# Tuning an antibody against an ArsR/SmtB metalloregulator

The target, a transcription factor of the ArsR/SmtB metalloregulator family, presents a chemically mixed site. Arginine-rich strands lie beside acidic side chains, a few aromatic rings and glycine-containing loops with exposed backbone. A binder must displace water from these polar groups and offer them suitable partners in return.

Target sequence: MKTPPADFLKLLSDPTRLRCLLLMRSEGELCVCELTHALDEIQPKVSRHLATLREAGVVRDRRAGQWIFYRLNESLPAWAVDVLDAVAEGASDQEPYRADRDRLASMPDRPGAVCCA

Starting antibody Fv: VH: QVQLQQSGPRLVRPSQTLSLTCAISGDSISSPDYKWSWIRQSPSRGLEWLGRTDVYDPENNDYAVSVKSRITVNPDTSRNQFTLQLNSVTPEDTALYYCARTDLRIRGWAFHYWGQGTLVTVSS VL: QSALTQPASVSGSPGQSITISCTGTSSDVRNFYHITWYQQHPDKAPKVLLYYVNKRASGVSSRFSGSKSGNTASLTISGLQAEDQADYHCSSYALGGRLVFGGGTKLTVL

Computed backbone of the complex, before any changes:
Amino acid sequence: MKTPPADFLKLLSDPTRLRCLLLMRSEGELCVCELTHALDEIQPKVSRHLATLREAGVVRDRRAGQWIFYRLNESLPAWAVDVLDAVAEGASDQEPYRADRDRLASMPDRPGAVCCA
Amino acid sequence: QVQLQQSGPRLVRPSQTLSLTCAISGDSISSPDYKWSWIRQSPSRGLEWLGRTDVYDPENNDYAVSVKSRITVNPDTSRNQFTLQLNSVTPEDTALYYCARTDLRIRGWAFHYWGQGTLVTVSS
Amino acid sequence: QSALTQPASVSGSPGQSITISCTGTSSDVRNFYHITWYQQHPDKAPKVLLYYVNKRASGVSSRFSGSKSGNTASLTISGLQAEDQADYHCSSYALGGRLVFGGGTKLTVL
Repeated sequence: MKTPPADFLKLLSDPTRLRCLLLMRSEGELCVCELTHALDEIQPKVSRHLATLREAGVVRDRRAGQWIFYRLNESLPAWAVDVLDAVAEGASDQEPYRADRDRLASMPDRPGAVCCA
Repeated sequence: QVQLQQSGPRLVRPSQTLSLTCAISGDSISSPDYKWSWIRQSPSRGLEWLGRTDVYDPENNDYAVSVKSRITVNPDTSRNQFTLQLNSVTPEDTALYYCARTDLRIRGWAFHYWGQGTLVTVSS
Repeated sequence: QSALTQPASVSGSPGQSITISCTGTSSDVRNFYHITWYQQHPDKAPKVLLYYVNKRASGVSSRFSGSKSGNTASLTISGLQAEDQADYHCSSYALGGRLVFGGGTKLTVL
């Protein structure tokens, strides 16, 4: 990854991007509709933030037909992964992060479902 | 009911390419719900995940670091199957090879369906 | 390399409870909830027992349960039976889309 540490931290400072990153960290790979459902947000907002993360090299996408799946970029340096791990530990019992996980866990038709098209 | 039926040679010579096929019945390889993997098992290394394909973006498959320079996994949607190619094999590639499916609708990355296994020996 | 560590063997008597541990030692497998447990009898493919730490696969007895604390997942088998004698493997999602397996644990029922 080519993002300097300060720029990386600035990416994480946005609540929508941080929530997406924490969910992808714990789940591995998620489609846009899973993320929008978990965050209880609209898809255009989430998609724009995912594009920002992709352009910065923090996440990568892959297409599966009409479906787009996102995951943390495997090229992330160890220090960036450690930062995410530390934030995840600090956030585990706090809102909105707990609610995000709960909504994702109860989501019908996941993953690869029609809503991800 | 879904079944994964494996085929391929049981003996391969060093430096050659190991090619195995996993044919799917009872479901479609093209479903966005599934990912398709190859796993091998040997007494010295145990179970070892090798790689996986998603039929929608096979050029961006995930492969294990230990084999990524030598491995290709290819879907064949017309025959409802996927293949493993492992180049430049050595005796260390001798193992029982399995294909397996992950169902993304089920949380986690578990392999709920496995092929029957193919024992491949690499020797002169 | 940094992988999932399991004890090589565990033994127990019929009716007892036993626990098999699976410990992640690298940052790319720690704190993930994608722990899967497989049971493997001789000459057969592995069969999922538990996935996502503690969810039982279809048809798996409630005698099998799972938990995770920090970087260690545990499989507990209560009411041990002779047919539980098998190899047990854990696996986890790893960063970069990879999957890793533990070294396996041979369970002997005495």

All structures and outcomes here are computed predictions rather than measurements, and real binding may differ. Antibody residues are marked VH or VL, and unmarked residues belong to the target. Numbering is sequential along each chain and follows no antibody scheme. Each candidate is built on, and compared with, the best design so far, called the reference.

## Candidate 1

VH Asp33Ser/VL Tyr52His/VL Gly97Arg removes an acid from CDR-H1, shrinks a ring in CDR-L2 and adds a positive charge to CDR-L3. The starting antibody cannot be placed reliably on the target, so the old contacts are unknown.

For this combination, predicted binding is lower. The placement remains uncertain, and no single swap can be blamed. The starting design stays the reference.

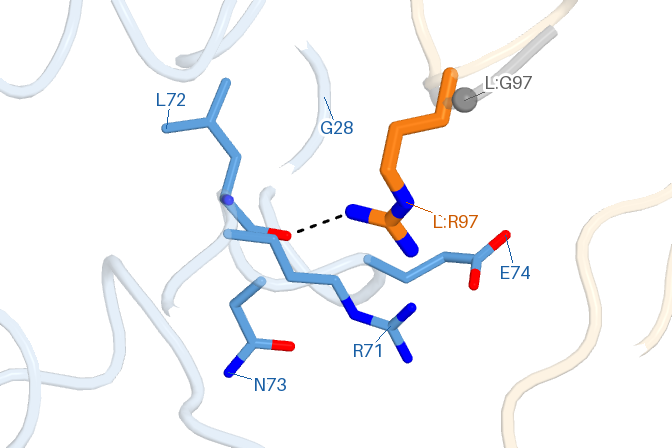
VL Gly97Arg, with the old binder laid onto the new pose, shows the old residue in gray, the new in orange and target residues including Arg71, Leu72 and Glu74 in blue. Dashes in these pictures mark polar contacts in a single prediction; a bond that most other predictions lack is treated as absent in the text.

## Candidate 2

VH Leu104Val shortens a hydrophobic side chain in CDR-H3. The leucine has no contacts that can be trusted.

With this swap, predicted affinity rises, and the candidate becomes the reference. The valine makes no consistent contact with the target, so contacts do not explain the gain.

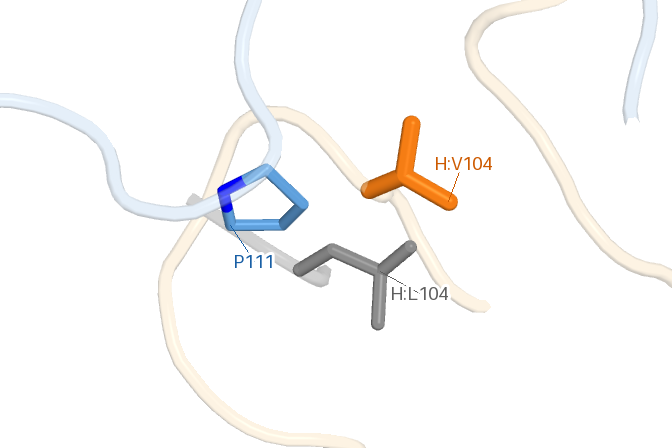
VH Leu104Val is shown near target Pro111.

## Candidate 3

VL Tyr33Asn puts a small amide in CDR-L1, replacing a ring that only grazes target Ser26 and Glu27.

Computed affinity improves on the reference, and the swap is kept. The asparagine forms a backbone-to-backbone hydrogen bond with Ser26 and also bonds to Glu27. Elsewhere, VH Pro32 settles against Ala64, VH Asp62 loses a salt bridge to Arg62, and VH Arg107 moves clear of the like-charged Arg110. Better polar pairing at the end of the target helix may help in this setting, as may the wider rearrangement.

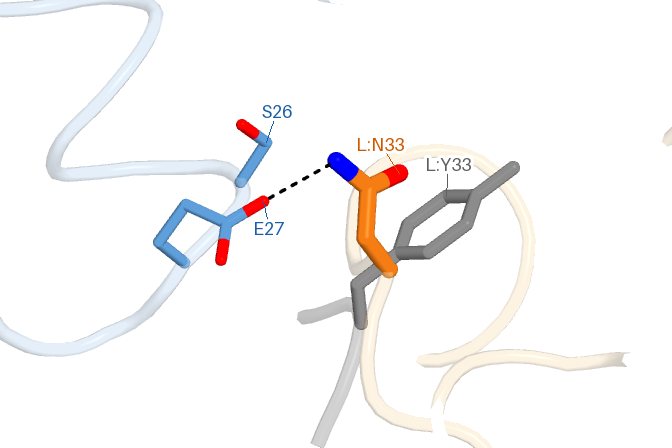
VL Tyr33Asn is shown with target Ser26 and Glu27.

## Candidate 4

VH Asp33Glu/VH Tyr56Asp/VL Phe32Val alters CDR-H1, CDR-H2 and CDR-L1. Beforehand, VH Asp33 brushes target Trp67 and Gly112, VH Tyr56 rests on Ala64 and Gly65, and VL Phe32 lies against Ser26 and Glu27.

The modeled complex suggests tighter binding, and all three swaps carry forward. The longer VH Glu33 leans on Trp67, while VH Asp56 hydrogen-bonds to the Gly65 backbone. VL Val32 keeps only a light touch on Ser26, and its neighbor VL Asn33 now packs against Glu27. Added reach and a polar partner for exposed backbone are plausible benefits, but the credit belongs to the set.

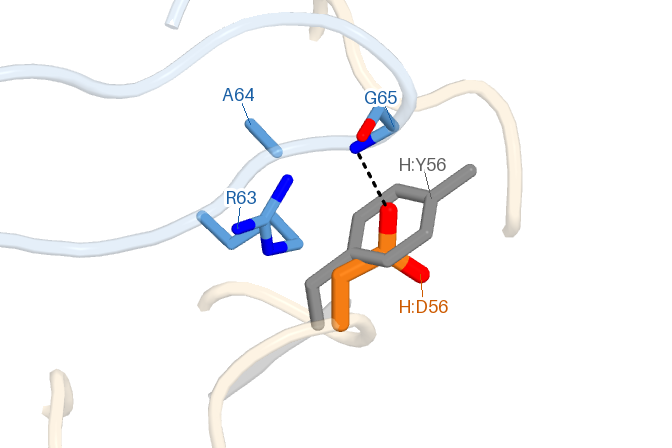
VH Tyr56Asp is shown beside target Arg63, Ala64 and Gly65.

## Candidate 5

VL Leu95Ile moves the branch point of a CDR-L3 side chain that sits against target Leu72 and Glu74.

For this swap, expected binding is lower, so leucine stays. The isoleucine contacts Arg25 and Val81 instead. CDR-H3 changes too: VH Arg107 loses its salt bridge to Asp109 and approaches the positive Arg110. Branching closer to the backbone may shift how the antibody sits, even though size and hydrophobicity hardly change.

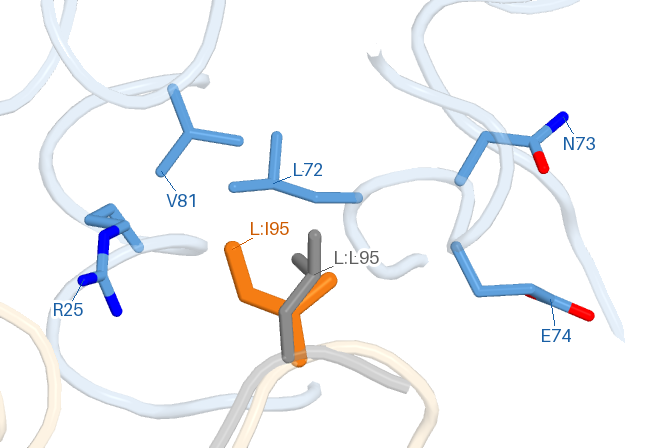
VL Leu95Ile is shown among target Arg25, Leu72, Glu74 and Val81.

## Candidate 6

VH Arg105Tyr exchanges a flexible cation in CDR-H3 for a neutral ring. The arginine lies against target Arg110, and their backbones share a hydrogen bond.

With tyrosine, predicted affinity falls sharply, and the reference stands. The ring contacts Phe69, while the salt bridges from VH Lys35 to Glu29 and from VH Asp62 to Arg60 disappear. Accommodating the ring seems to disturb charge pairs elsewhere.

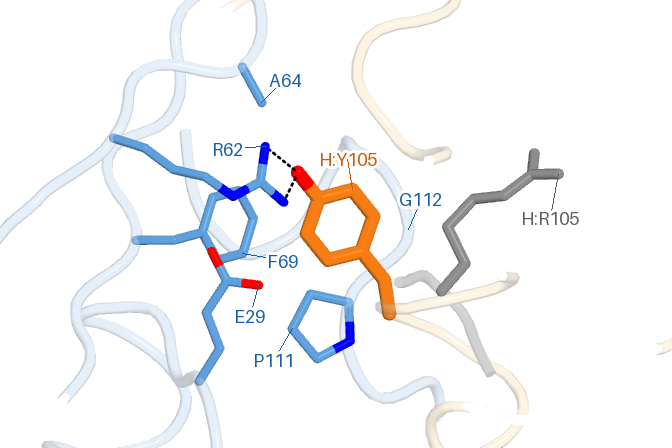
VH Arg105Tyr is shown near target Glu29, Phe69, Pro111 and Gly112, with the old binder laid onto the new pose.

## Candidate 7

VH Arg105Asp replaces the same arginine, beside target Arg110, with a short acid.

Computed affinity shows a large decline from the reference, so arginine is retained. The aspartate meets Pro111 and Gly112 and bonds to the Gly112 backbone. However, VH Pro32 leaves Ala64, VH Ile106 leaves Asp109, and VH Arg107 loses its bond to the Met107 backbone. Since both a ring and an acid fare poorly, arginine's length or charge probably supports the surrounding interface.

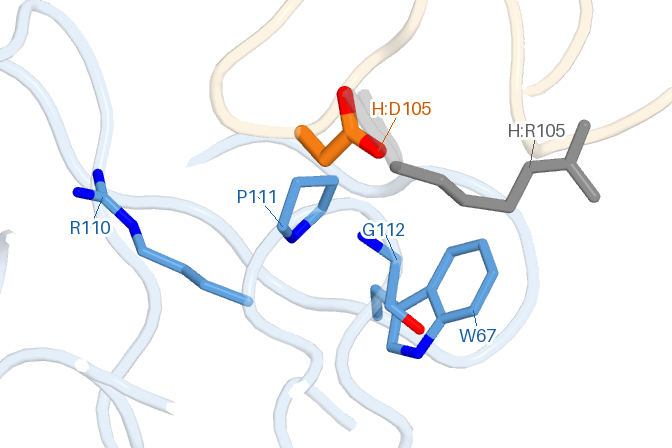
VH Arg105Asp is shown with target Trp67, Arg110, Pro111 and Gly112.

## Candidate 8

VH Asp54Arg reverses a charge in CDR-H2, where the aspartate forms a salt bridge with target Arg62.

The modeled complex suggests much looser binding, and the swap is dropped. The new arginine presses against Arg62 and lies close to Arg71, so repulsion is the likely cause. VH Asp56 also loses its bond to Gly65, VH Asp62 its bridge to Arg60, and VH Arg105 its backbone bond to Arg110.

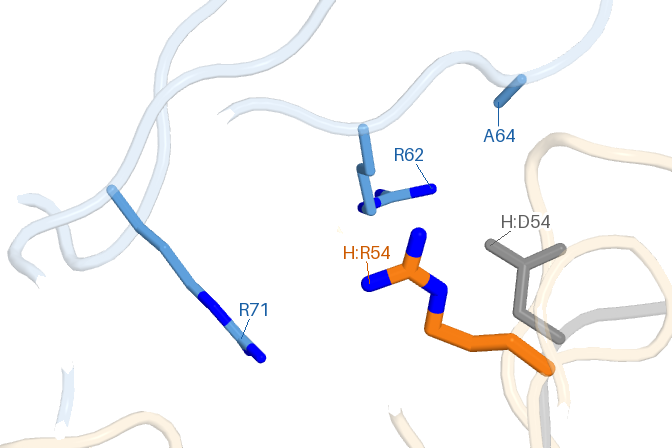
VH Asp54Arg is shown with target Arg62, Ala64 and Arg71.

## Candidate 9

VL Tyr52Glu introduces an acid into CDR-L2. The tyrosine hydrogen-bonds to target Glu27 and nestles against both Glu27 and Ala105.

For this swap, predicted binding is far lower, and tyrosine stays. The glutamate finds no lasting partner, and CDR-H3 loses bonds to the Met107 and Arg110 backbones. A carboxylate cannot donate a hydrogen bond as tyrosine does, and Glu27 probably repels it.

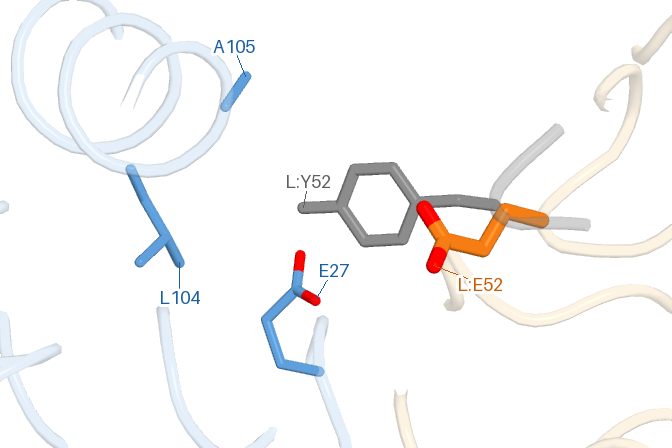
VL Tyr52Glu is shown with target Glu27, Leu104 and Ala105.

## Candidate 10

VL Tyr93Lys places a flexible cation in CDR-L3. The tyrosine covers target Ser26 through Gly28 and hydrogen-bonds to the backbone from Arg25 through Gly28.

With lysine, expected affinity falls steeply, and the reference is unchanged. The antibody can no longer be positioned with confidence, so no new contacts can be read. The ring may supply a flat surface for this turn that lysine cannot, however attractive the nearby Glu27 looks.

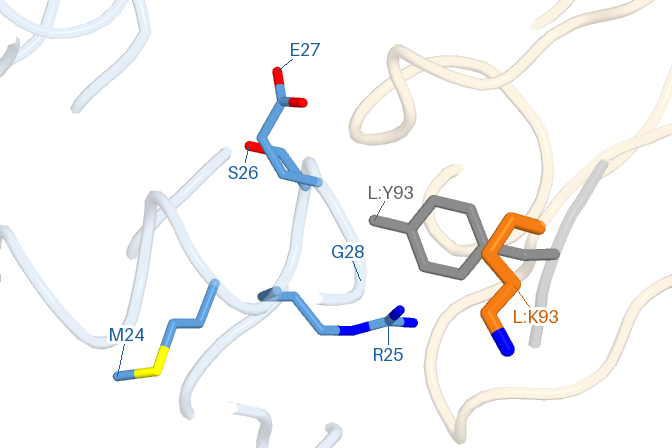
VL Tyr93Lys is shown along target Met24 through Gly28, with the variant laid onto the earlier design's pose.

## Candidate 11

VH Asp54Tyr substitutes a neutral aromatic residue for the CDR-H2 acid that pairs with target Arg62.

Computed affinity improves, making this the new reference. The tyrosine lies against Arg62 and hydrogen-bonds to Arg71, although VH Arg105 loses contact with Arg110. Aromatic rings pack well against arginine and cost less to remove from water than carboxylates do, which may outweigh the lost salt bridge.

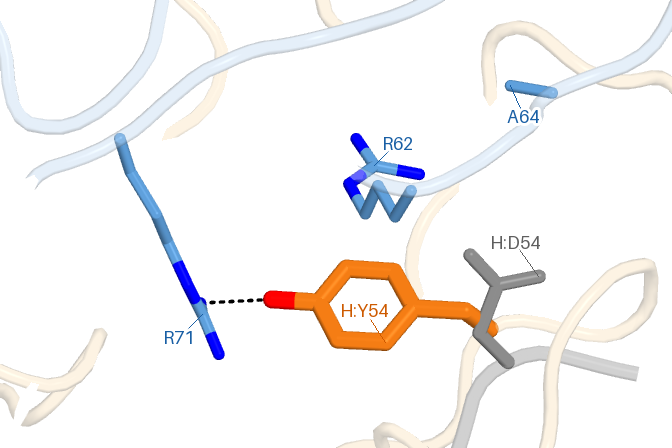
VH Asp54Tyr is shown with target Arg62, Ala64 and Arg71.

## Candidate 12

VL Asn54Ser shortens a polar CDR-L2 residue that has no persistent contact with the target.

The modeled complex suggests essentially unchanged binding, so asparagine remains. Serine finds no partner either, as expected for a position outside the interface.

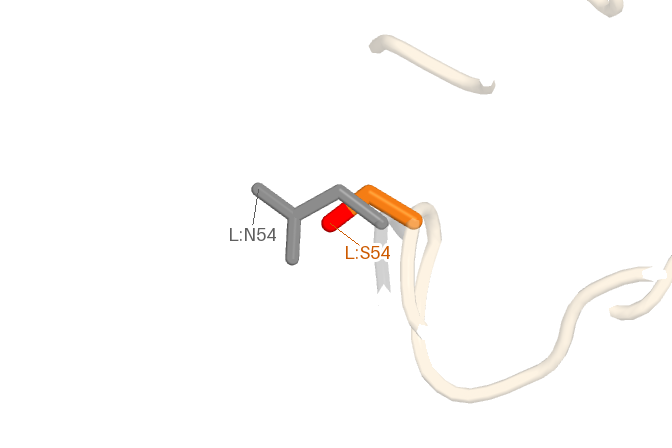
VL Asn54Ser is shown with no target residue near enough to draw.

## Candidate 13

VL Val32Phe restores the original ring in CDR-L1, where valine skims target Arg25 and Ser26.

For this reversal, predicted binding is about steady, and valine stays. Phenylalanine rests on Ser26 and Glu27, and VH Val104 reaches Pro111. Meanwhile, hydrogen bonds from VL Ser26 to target Glu89 and from VL Asn33 to target Ser26 vanish. The added packing and lost bonds may cancel.

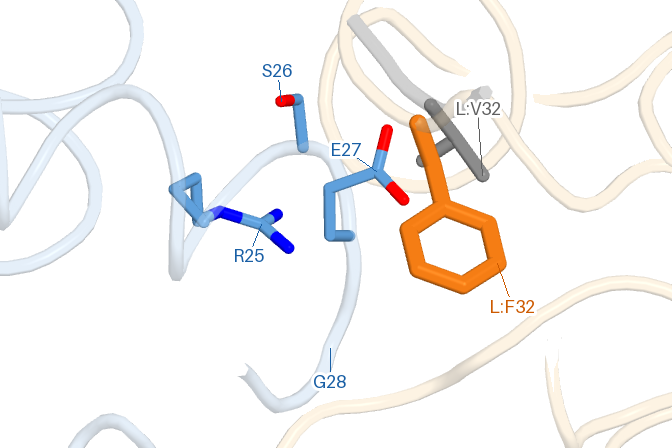
VL Val32Phe is shown beside target Arg25 through Gly28.

## Candidate 14

VL Asn33Tyr reverses another CDR-L1 swap. The asparagine now hydrogen-bonds to target Ser26 and Glu27 and sits against Ser26.

With tyrosine, modeled affinity stays about where it was, and asparagine is kept. The backbone bond to Ser26 survives, the ring contacts Ser26 and Arg101, and VL Asn31 gains a bond to Asp85. Asparagine's earlier advantage apparently depends on the surrounding sequence.

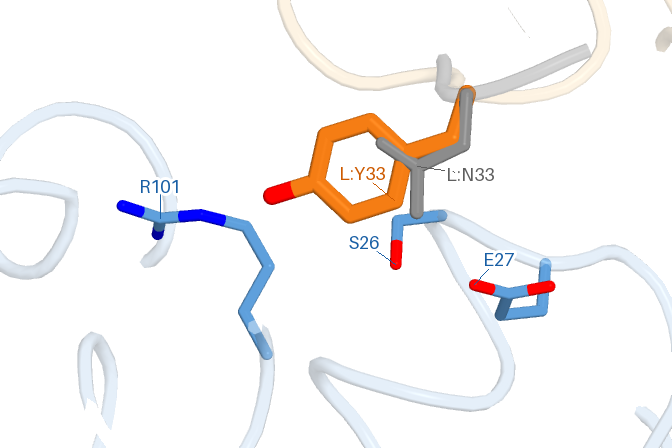
VL Asn33Tyr is shown with target Ser26, Glu27 and Arg101.

## Candidate 15

VL Arg98Thr removes a CDR-L3 charge that forms a salt bridge with target Glu74.

Computed affinity shows no clear departure from the reference, which stands. Threonine makes no stable contact, but VL Tyr93 gains bonds to the Arg25 and Ser26 backbones, and VH Val104 meets Pro111. Either these compensate or the bridge contributes little.

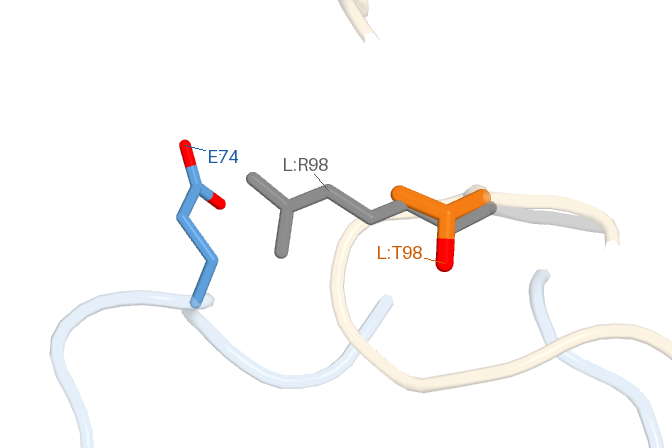
VL Arg98Thr is shown with target Glu74.

## Candidate 16

VH Val104Leu returns leucine to CDR-H3, where valine now sits against target Trp67 and Phe69.

The modeled complex suggests little change in binding, so valine stays. Leucine keeps only the Phe69 contact. At this stage, either aliphatic side chain seems adequate for the aromatic patch.

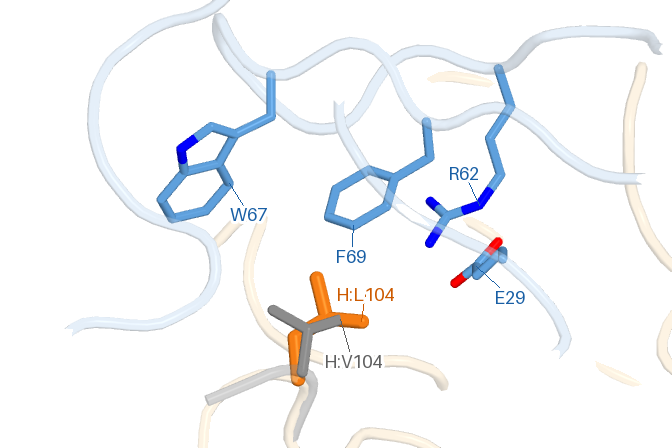
VH Val104Leu is shown with target Glu29, Arg62, Trp67 and Phe69.

## Candidate 17

VL Tyr93Phe removes the hydroxyl from a CDR-L3 residue that lies on target Gly28 and bonds to its backbone.

For this swap, expected binding is roughly level, and tyrosine remains. Phenylalanine preserves the packing without the hydrogen bond. Taken with the lysine result, this suggests that the ring matters more than its hydroxyl.

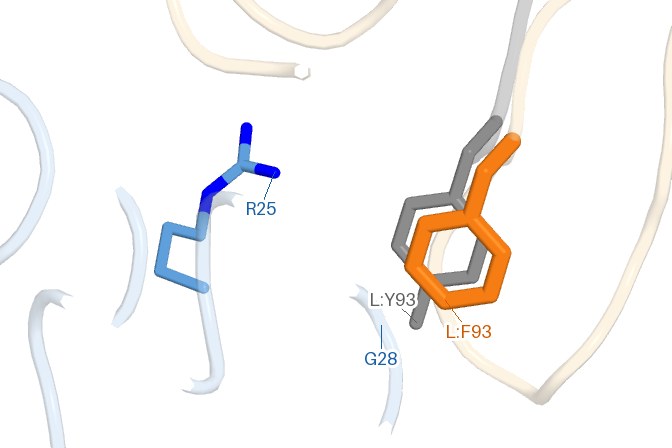
VL Tyr93Phe is shown with target Arg25 and Gly28.

## The resulting design

The best design overall is candidate 11: VH: QVQLQQSGPRLVRPSQTLSLTCAISGDSISSPEYKWSWIRQSPSRGLEWLGRTYVDDPENNDYAVSVKSRITVNPDTSRNQFTLQLNSVTPEDTALYYCARTDVRIRGWAFHYWGQGTLVTVSS VL: QSALTQPASVSGSPGQSITISCTGTSSDVRNVNHITWYQQHPDKAPKVLLYYVNKRASGVSSRFSGSKSGNTASLTISGLQAEDQADYHCSSYALGGRLVFGGGTKLTVL

It carries VH Asp33Glu/Asp54Tyr/Tyr56Asp/Leu104Val and VL Phe32Val/Tyr33Asn. Its interface is modeled with confidence, and its predicted binding is far better than that of the start.

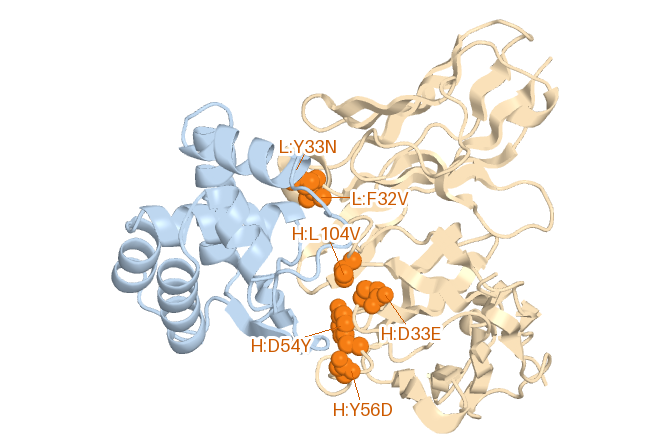
The final complex is shown with the target in pale blue, the binder in pale orange and the side chains that differ from the start as orange spheres.

## What this target wants

Around target Ser26 through Gly28, the predictions favor an aromatic ring at VL 93 and tyrosine at VL 52 to partner Glu27. VL His34 and VH Trp109 also hold this turn, though neither is varied. Nearby, leucine suits VL 95 better than isoleucine.

Along the arginine-rich strands, they favor tyrosine at VH 54 over aspartate. VH Asp62 pairs with Arg60 and Arg71, and an aliphatic residue at VH 104 covers Phe69. VH Glu33 and VH Asp56 fit Trp67 and the Gly65 backbone, but are supported only as part of a set. Arginine is preferred at VH 105 despite its modest final contact with Gly112. VL 32, 33, 54 and 98 tolerate the alternatives tried in the final background.

The predictions argue against a positive charge at VH 54, an acid at VL 52, lysine at VL 93, and tyrosine or aspartate at VH 105. They also favor judging each swap across the whole interface, because a new local contact can come with larger losses elsewhere.